The target is a DUF6252 family protein from Aureivirga, possibly a single domain of it, and the binder is an 80-residue helical minibinder.

Target sequence: MRKLLLAIFVFASLVSCEDPVEGVGEDSTYLDEYFNTDDPNDNTPVFQVNKDDSTWTGVAFNFEKEEGKITINATRGEETLKLVVNANGAGNFPLLITDPDDLDNTFGAIFTNQNGIVYTSTSGNNYIVIDLLDTENNIINGEFELNLVNTENADDVIVWTNGKFKNVSQVTAE

Starting binder: MSEKERARLAALEEKIEALGYSEKEVYWLMYQIVEIIEFYSGTVDFDEMVDAIDEVIKENPKANANQLNNKIYFAVKALQ

Modelled complex:
Amino acid sequence: MRKLLLAIFVFASLVSCEDPVEGVGEDSTYLDEYFNTDDPNDNTPVFQVNKDDSTWTGVAFNFEKEEGKITINATRGEETLKLVVNANGAGNFPLLITDPDDLDNTFGAIFTNQNGIVYTSTSGNNYIVIDLLDTENNIINGEFELNLVNTENADDVIVWTNGKFKNVSQVTAE
Amino acid sequence: MSEKERARLAALEEKIEALGYSEKEVYWLMYQIVEIIEFYSGTVDFDEMVDAIDEVIKENPKANANQLNNKIYFAVKALQ
Repeated sequence: MRKLLLAIFVFASLVSCEDPVEGVGEDSTYLDEYFNTDDPNDNTPVFQVNKDDSTWTGVAFNFEKEEGKITINATRGEETLKLVVNANGAGNFPLLITDPDDLDNTFGAIFTNQNGIVYTSTSGNNYIVIDLLDTENNIINGEFELNLVNTENADDVIVWTNGKFKNVSQVTAE
Repeated sequence: MSEKERARLAALEEKIEALGYSEKEVYWLMYQIVEIIEFYSGTVDFDEMVDAIDEVIKENPKANANQLNNKIYFAVKALQ
């Protein structure tokens, strides 16, 4: 019934439909129309950005918060993006790297690709807008743009535009 | 995807619905689960991934949708 139809619908759209089902599209844009991230009543979690000319969508994502520091993490396969913000709440903040010699203790943005190559926000336009930090529900919303440079090759740059995250949950204590 | 595999995913969906997620949250979680399975389908057995996901659902009845998805993702990733 509804449970079976829902499962068939989702699977046909995501697995490239070796066994396509009636009435279900095969591309992911159909699911994107179902998840309207611009609707304030749509609580669907999202982390999405244009990585150069392609869409990069986080599959797992969260944030961490401590005094003076908000860290937003996103992962897609072996690729990771980390945004480390000198902030306690909503506002507009720079994301230029502050300590390039100690990436574990820096503010800024860090991307590691599937081959372990590290890109950091050492130059160019790097900022984040935190639209909401909801301390009752422990969620964060915002937007960002980045210019990330390969730490070993300054000519290798990835430009990130139209970055957005919505309804991203804080990491839970185990 | 075989009919047997679809049945296993439908069973996961039923368990997720039983935790009280909204219809949109169930759609999103199942979308994420299928994407996670696709990421690891070349290196991890389908039934092994679904067993791990089932265990995560059972162990996290109070997680929100994002938290449940994150736990599922890392549990499956750890199998490779």

The site centres on the target's Val59, Ala60 and Phe61 strand and its loop from Asp42 to Pro45, flanked by Tyr34, Arg76 and Ser169. The binder meets it mainly with helices 2 and 4. All structures and binding outcomes here are computed, not measured. Each variant adds binder mutations to the reference, the best design so far, beginning with the starting binder.

## Variant 1

What does Y21F/E25N/W28F/Y31F do to the starting design?

Result: The modelled interface improves, and this variant becomes the reference. In helix 2, Asn25 gains a hydrogen bond to target Asn43. Phe28 keeps tryptophan's packing on target Phe35, Thr44, Pro45 and Phe61, though not its backbone hydrogen bond. Position 31 leaves target Leu31, and position 21 stays free. The binder shifts, adding a bond from its Gln32 to the target's Gly58 backbone. No single mutation can take the credit.

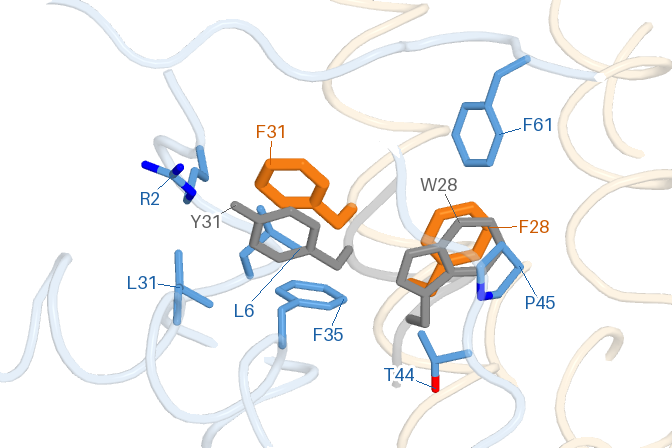
W28F and Y31F, with old side chains gray, new ones orange, and target residues including Leu31, Pro45 and Phe61 blue. Only one of the repeated predictions is pictured each time, with dashes for its possible hydrogen bonds; the text goes by what most predictions agree on, which may be fewer bonds.

## Variant 2

How does the new reference respond to Y27I/Q32T/Y73V?

Result: The modelled interface deteriorates. Of tyrosine's partners, target Phe11, Leu31, Tyr34 and Phe35, Ile27 keeps only Tyr34. Thr32 packs on target Val59 but seems too short to make glutamine's backbone hydrogen bonds. In helix 4, Val73 loses target Thr75 and Gly77.

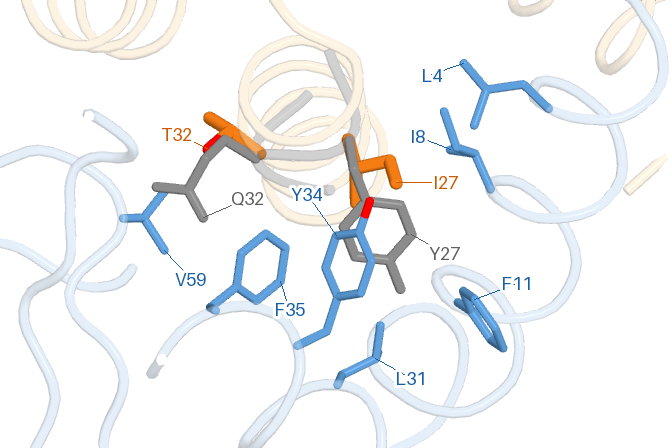
Y27I and Q32T near target Phe11, Tyr34, Phe35 and Val59.

## Variant 3

What happens when F39I/Y73A/F74A replaces three aromatic side chains?

Result: The modelled interface improves, so these mutations are carried forward in a new reference. Position 39, in helix 2, moves from target Gly77 to Val59, a suitable hydrophobic partner for isoleucine. Ala73 gives up tyrosine's packing and its bond to target Gly77, only grazing Val59 and Ala60. Position 74 has no steady contact either way. Less bulk may let the binder settle better in its shifted pose.

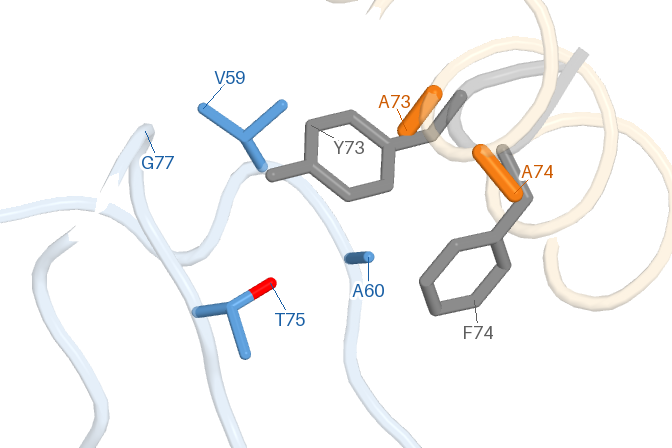
Y73A and F74A near target Val59, Ala60, Thr75 and Gly77.

## Variant 4

How does E17L/F28Y/A73M compare with that reference?

Result: The modelled interface deteriorates sharply. Yet Leu17 gains target Leu4, Tyr28 keeps phenylalanine's partners, and Met73 packs on target Val59, Ala60 and Thr75. The cost may lie in the accompanying shift, which takes binder Ala65 off target Pro45 and binder Asn70 off target Ala60.

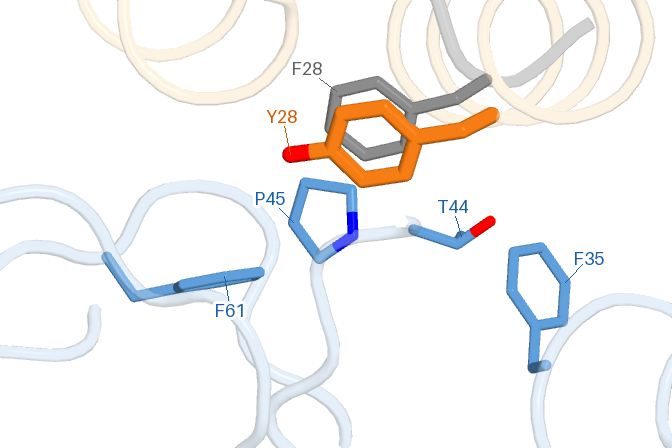
F28Y beside target Thr44, Pro45 and Phe61.

## Variant 5

What is the effect of R6S/A10I/Y40T?

Result: The modelled interface is essentially unchanged, and the reference stays. Positions 6 and 10, in helix 1, have no steady contact before or after, and position 40 loses only a faint touch on target Gly77. Binder Lys71 and Gln80 release target Glu174 and Glu78, suggesting that these outlying links are dispensable.

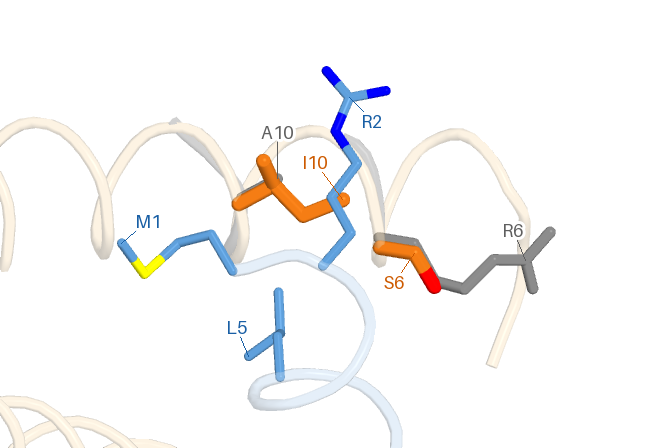
R6S and A10I near target Met1, Arg2 and Leu5.

## Variant 6

Where does E3D/L9M/E14Y/F28I lead?

Result: There is a large deterioration in the modelled interface. The helix 1 mutations make no steady contacts. Ile28 trades target Pro45 and Phe61 for Tyr34 and Phe35, probably because a short, branched side chain cannot stand in for a flat ring. Binder Gln32 also loses its bonds to target Gly58 and Val59.

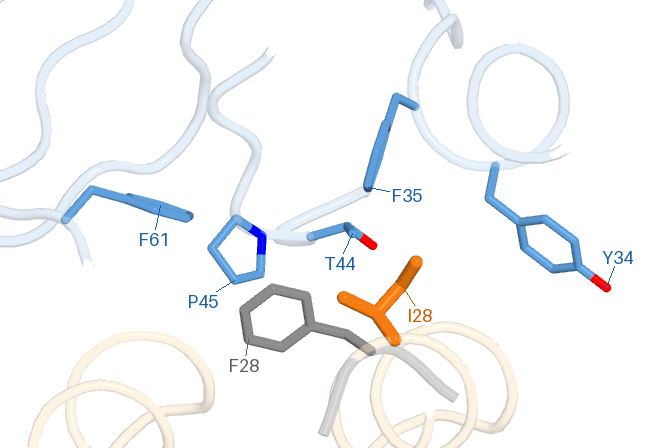
F28I among target Tyr34, Phe35, Thr44, Pro45 and Phe61.

## Variant 7

How does R6D/L9V/N70M fare?

Result: The modelled interface deteriorates markedly. Asn70, in helix 4, packs on target Ala60 and bonds to the Phe61 backbone, whereas methionine has no polar group for that role and rests on Asn62. Binder Asn66 also loses the target's Ser169 backbone. Positions 6 and 9 hardly engage the target, making N70M the likeliest cause.

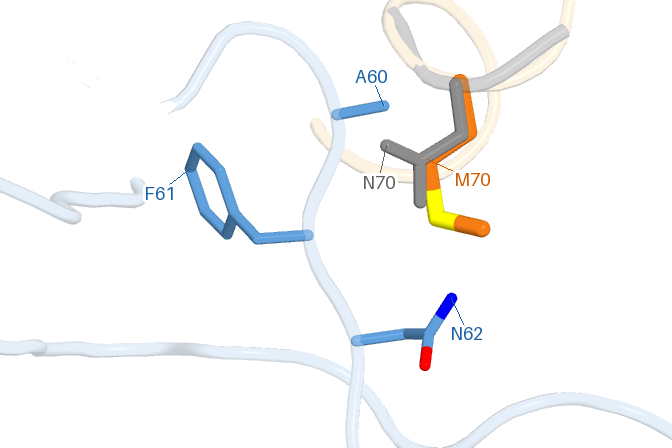
N70M beside target Ala60, Phe61 and Asn62.

## Variant 8

What comes of Y27K/F28Y/M30R/N69L?

Result: The modelled interface deteriorates. Lys27 swaps packing on target Ile8 and Tyr34 for a salt bridge with Glu33, and Arg30 stays free. Tyr28 gains several contacts, including a bond to the target's Pro45 backbone, but leaves Phe61. Leu69 cannot make asparagine's bond to the target's Val59 backbone, and binder Gln32 lets go of that backbone too. These losses appear to outweigh the gains.

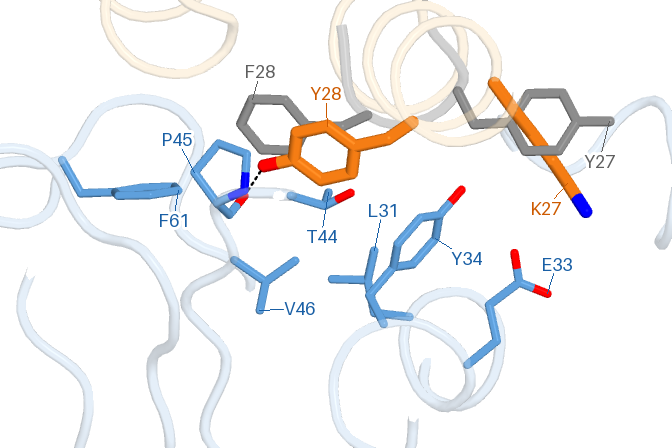
F28Y and Y27K near target Glu33, Tyr34, Pro45 and Phe61.

## Variant 9

What follows from S22H/N25L/V34I?

Result: The modelled interface holds about level. His22 loses a light touch on target Asn43, and position 34 moves from target Phe9 to Ile8. Leu25 packs on Asn43 instead of bonding to it, so that hydrogen bond seems replaceable.

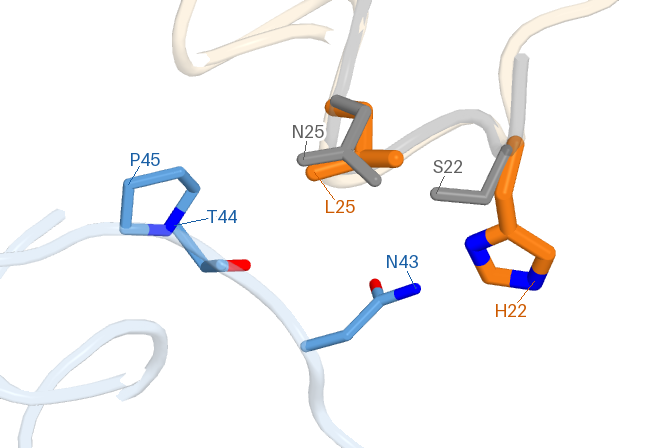
N25L and S22H beside target Asn43, Thr44 and Pro45.

## Variant 10

What does F28I do in different company, as E3D/E17F/F28I?

Result: The modelled interface deteriorates steeply. Positions 3 and 17 stay clear of the target. Ile28 again abandons target Pro45 and Phe61, and binder Gln32 again loses its backbone bonds. The repetition points to F28I, although both variants also carry E3D.

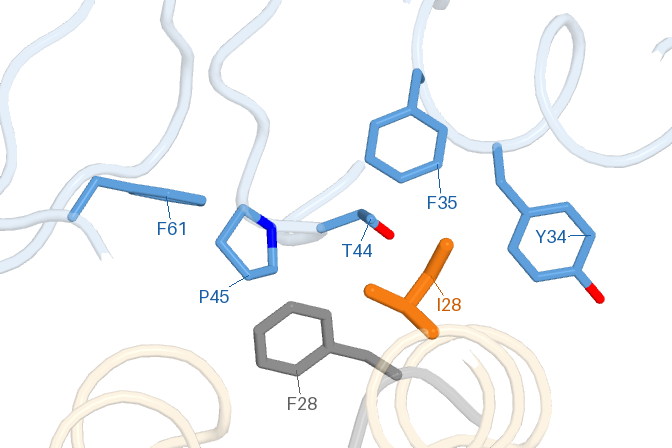
F28I with target Tyr34, Phe35, Pro45 and Phe61.

## Variant 11

How does the reference take K24L/F31I/Y40S?

Result: A large deterioration appears in the modelled interface. Leu24, in helix 2, packs on target Glu33 and Tyr34 but forfeits lysine's salt bridge to Asp42 and the backbone bond to Tyr34. Ile31 goes from brushing target Ile8 to packing on Phe11, and Ser40 is free. Losing the positive charge beside an acidic loop is a plausible cause.

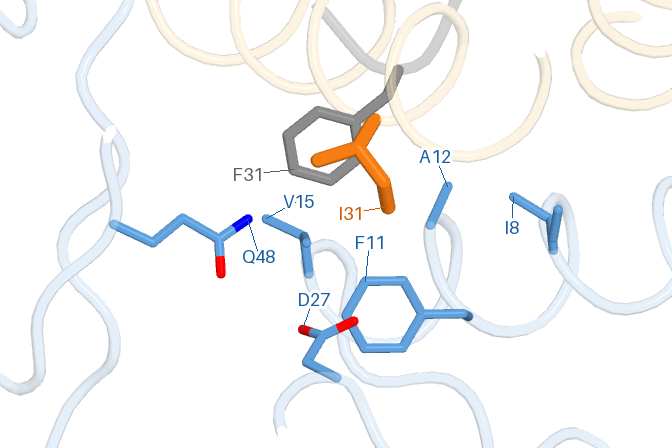
F31I near target Ile8, Phe11 and Ala12.

## Variant 12

What is predicted for R6Q/E13P/A65R?

Result: The modelled interface deteriorates severely, and no reliable binding arrangement emerges, so there are no new contacts to inspect. Arginine may be too large where Ala65 packs on target Pro45, and proline at 13, a position that only grazes target Leu5, may disrupt helix 1.

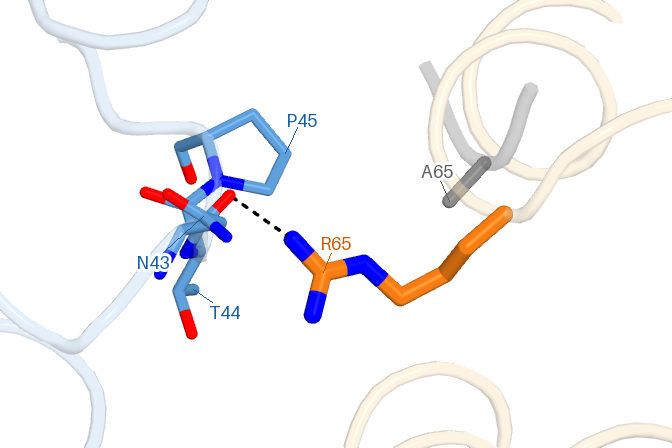
A65R near target Asn43, Thr44 and Pro45.

## Variant 13

How does E13Q/E17V/N25Q/N69L turn out?

Result: The modelled interface deteriorates. Gln13 and Val17 make no steady contacts, and Gln25 preserves the bond to target Asn43. Leu69 again lacks the bond to the target's Val59 backbone, and binder Asn70 slips off target Ala60. Together with variant 8, this suggests that position 69 needs its amide.

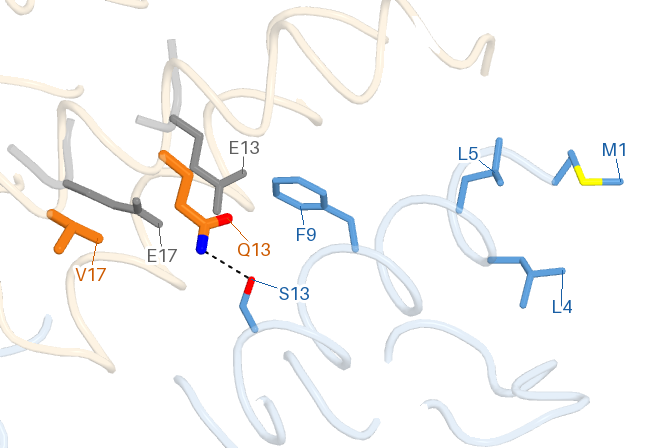
E13Q and E17V near target Leu4, Leu5 and Phe9.

## Variant 14

What difference does E13K/F31Y/E38D make?

Result: Little changes in the quality of the modelled interface. Lys13 reaches target Pro20, Tyr31 packs on target Val24 and Leu31, and Asp38 forms a salt bridge with target Arg2. These additions near the target's N-terminus may count for little, or be offset as binder Lys24 stops packing on target Tyr34.

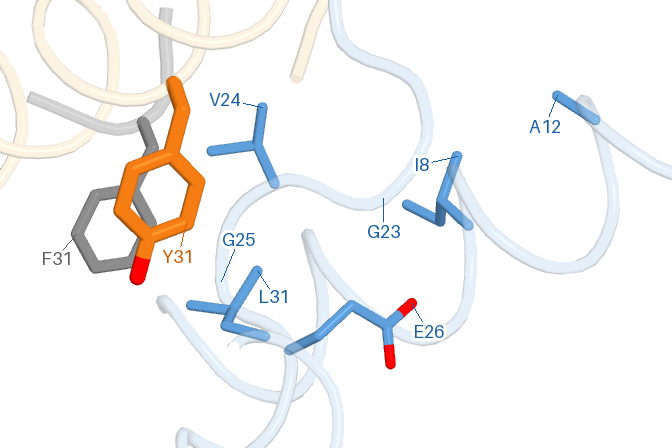
F31Y near target Ile8, Val24 and Leu31.

## Variant 15

What happens with R6K/F31E/V34L/A65T?

Result: The modelled interface neither improves nor deteriorates appreciably. Lys6 is free, Glu31 only skims target Phe9 and Leu31, and Leu34 loses valine's packing on Phe9. Thr65 keeps the contact with target Pro45, so there seems to be room for a modestly larger side chain than alanine.

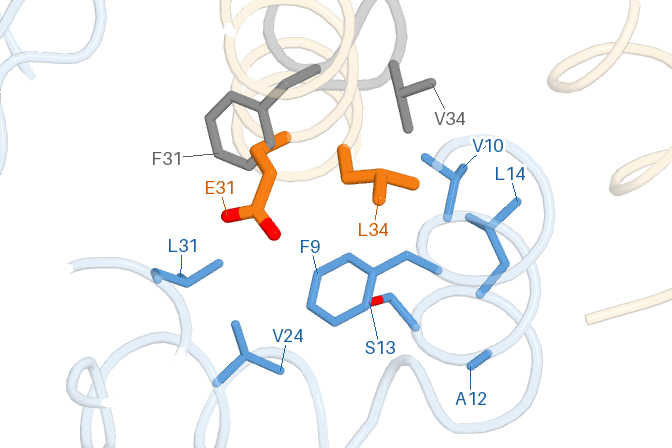
F31E and V34L near target Phe9, Val24 and Leu31.

## Variant 16

Where does A10L/E13L/Q32W leave the design?

Result: The modelled interface deteriorates greatly. Neither leucine holds the target. Trp32 packs on target Thr57 and Val59 in place of glutamine's bonds to the Gly58 and Val59 backbone, and the shifted binder's Ala65 leaves target Pro45. As with threonine, packing seems a poor substitute for those bonds.

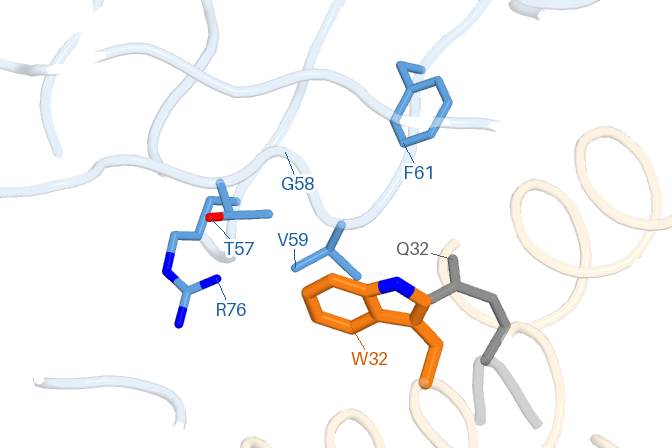
Q32W beside target Thr57, Gly58 and Val59.

## Variant 17

How does E13K/N25I/F31H/V50A compare?

Result: The modelled interface stays about the same. Lys13 reaches target Pro20, Ile25 trades the bond to target Asn43 for packing on Thr44, His31 bonds to target Tyr30, and position 50, in helix 3, remains free. As in variant 9, binder Gln32 loses target Gly58 but keeps Val59, which may be the more important partner.

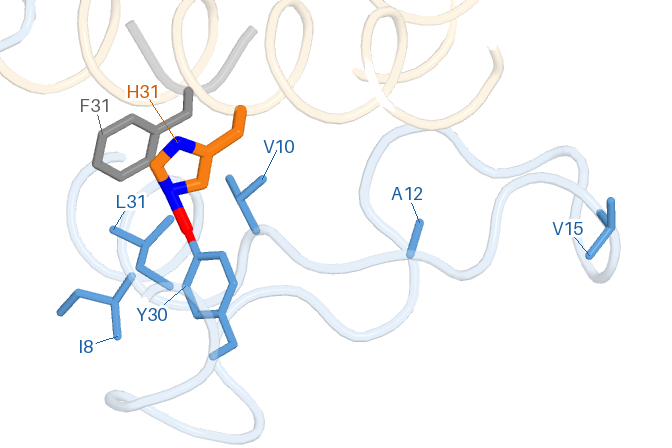
F31H near target Ile8, Tyr30 and Leu31.

## What the target wants

The best design is variant 3, which carries Y21F/E25N/W28F/Y31F/F39I/Y73A/F74A. Its modelled interface improves on the start and is predicted with confidence.

Final binder: MSEKERARLAALEEKIEALGFSEKNVYFLMFQIVEIIEIYSGTVDFDEMVDAIDEVIKENPKANANQLNNKIAAAVKALQ

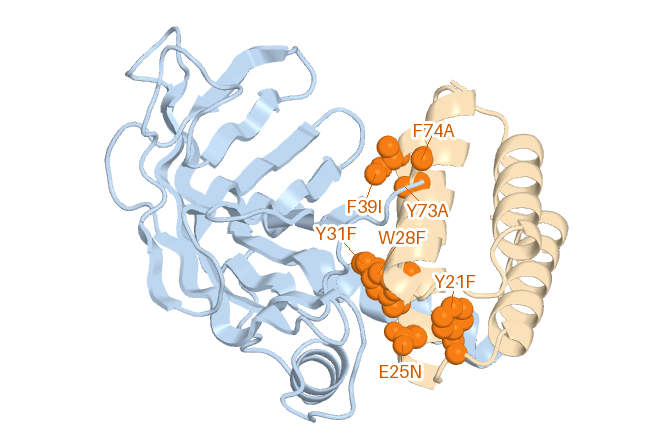
The final complex, with the target pale blue, the binder pale orange and side chains that differ from the start as orange spheres.

The predictions favor a binder that meets the target's strand backbone with amide side chains: Gln32 and Asn69 at Val59, and Asn66 and Asn70 at Phe61. They also favor binder Phe28 against target Thr44, Pro45 and Phe61, a small residue at 65 against Pro45, and Lys24 opposite target Asp42. Around this core, the best design packs Tyr27 on target Tyr34 and Ile36 and Ile39 on target Val59, pairs Glu35 with target Arg76, and keeps positions 73 and 74 small.

Binder positions 25, 31 and 34 accept several side chains, and extra contacts with the target's N-terminal region bring no clear predicted gain. The predictions argue against replacing the amides at 32, 69 or 70, putting isoleucine or tyrosine at 28, removing the charge at 24, or combining proline at 13 with arginine at 65. Since every variant carries several mutations, each of these preferences remains an inference.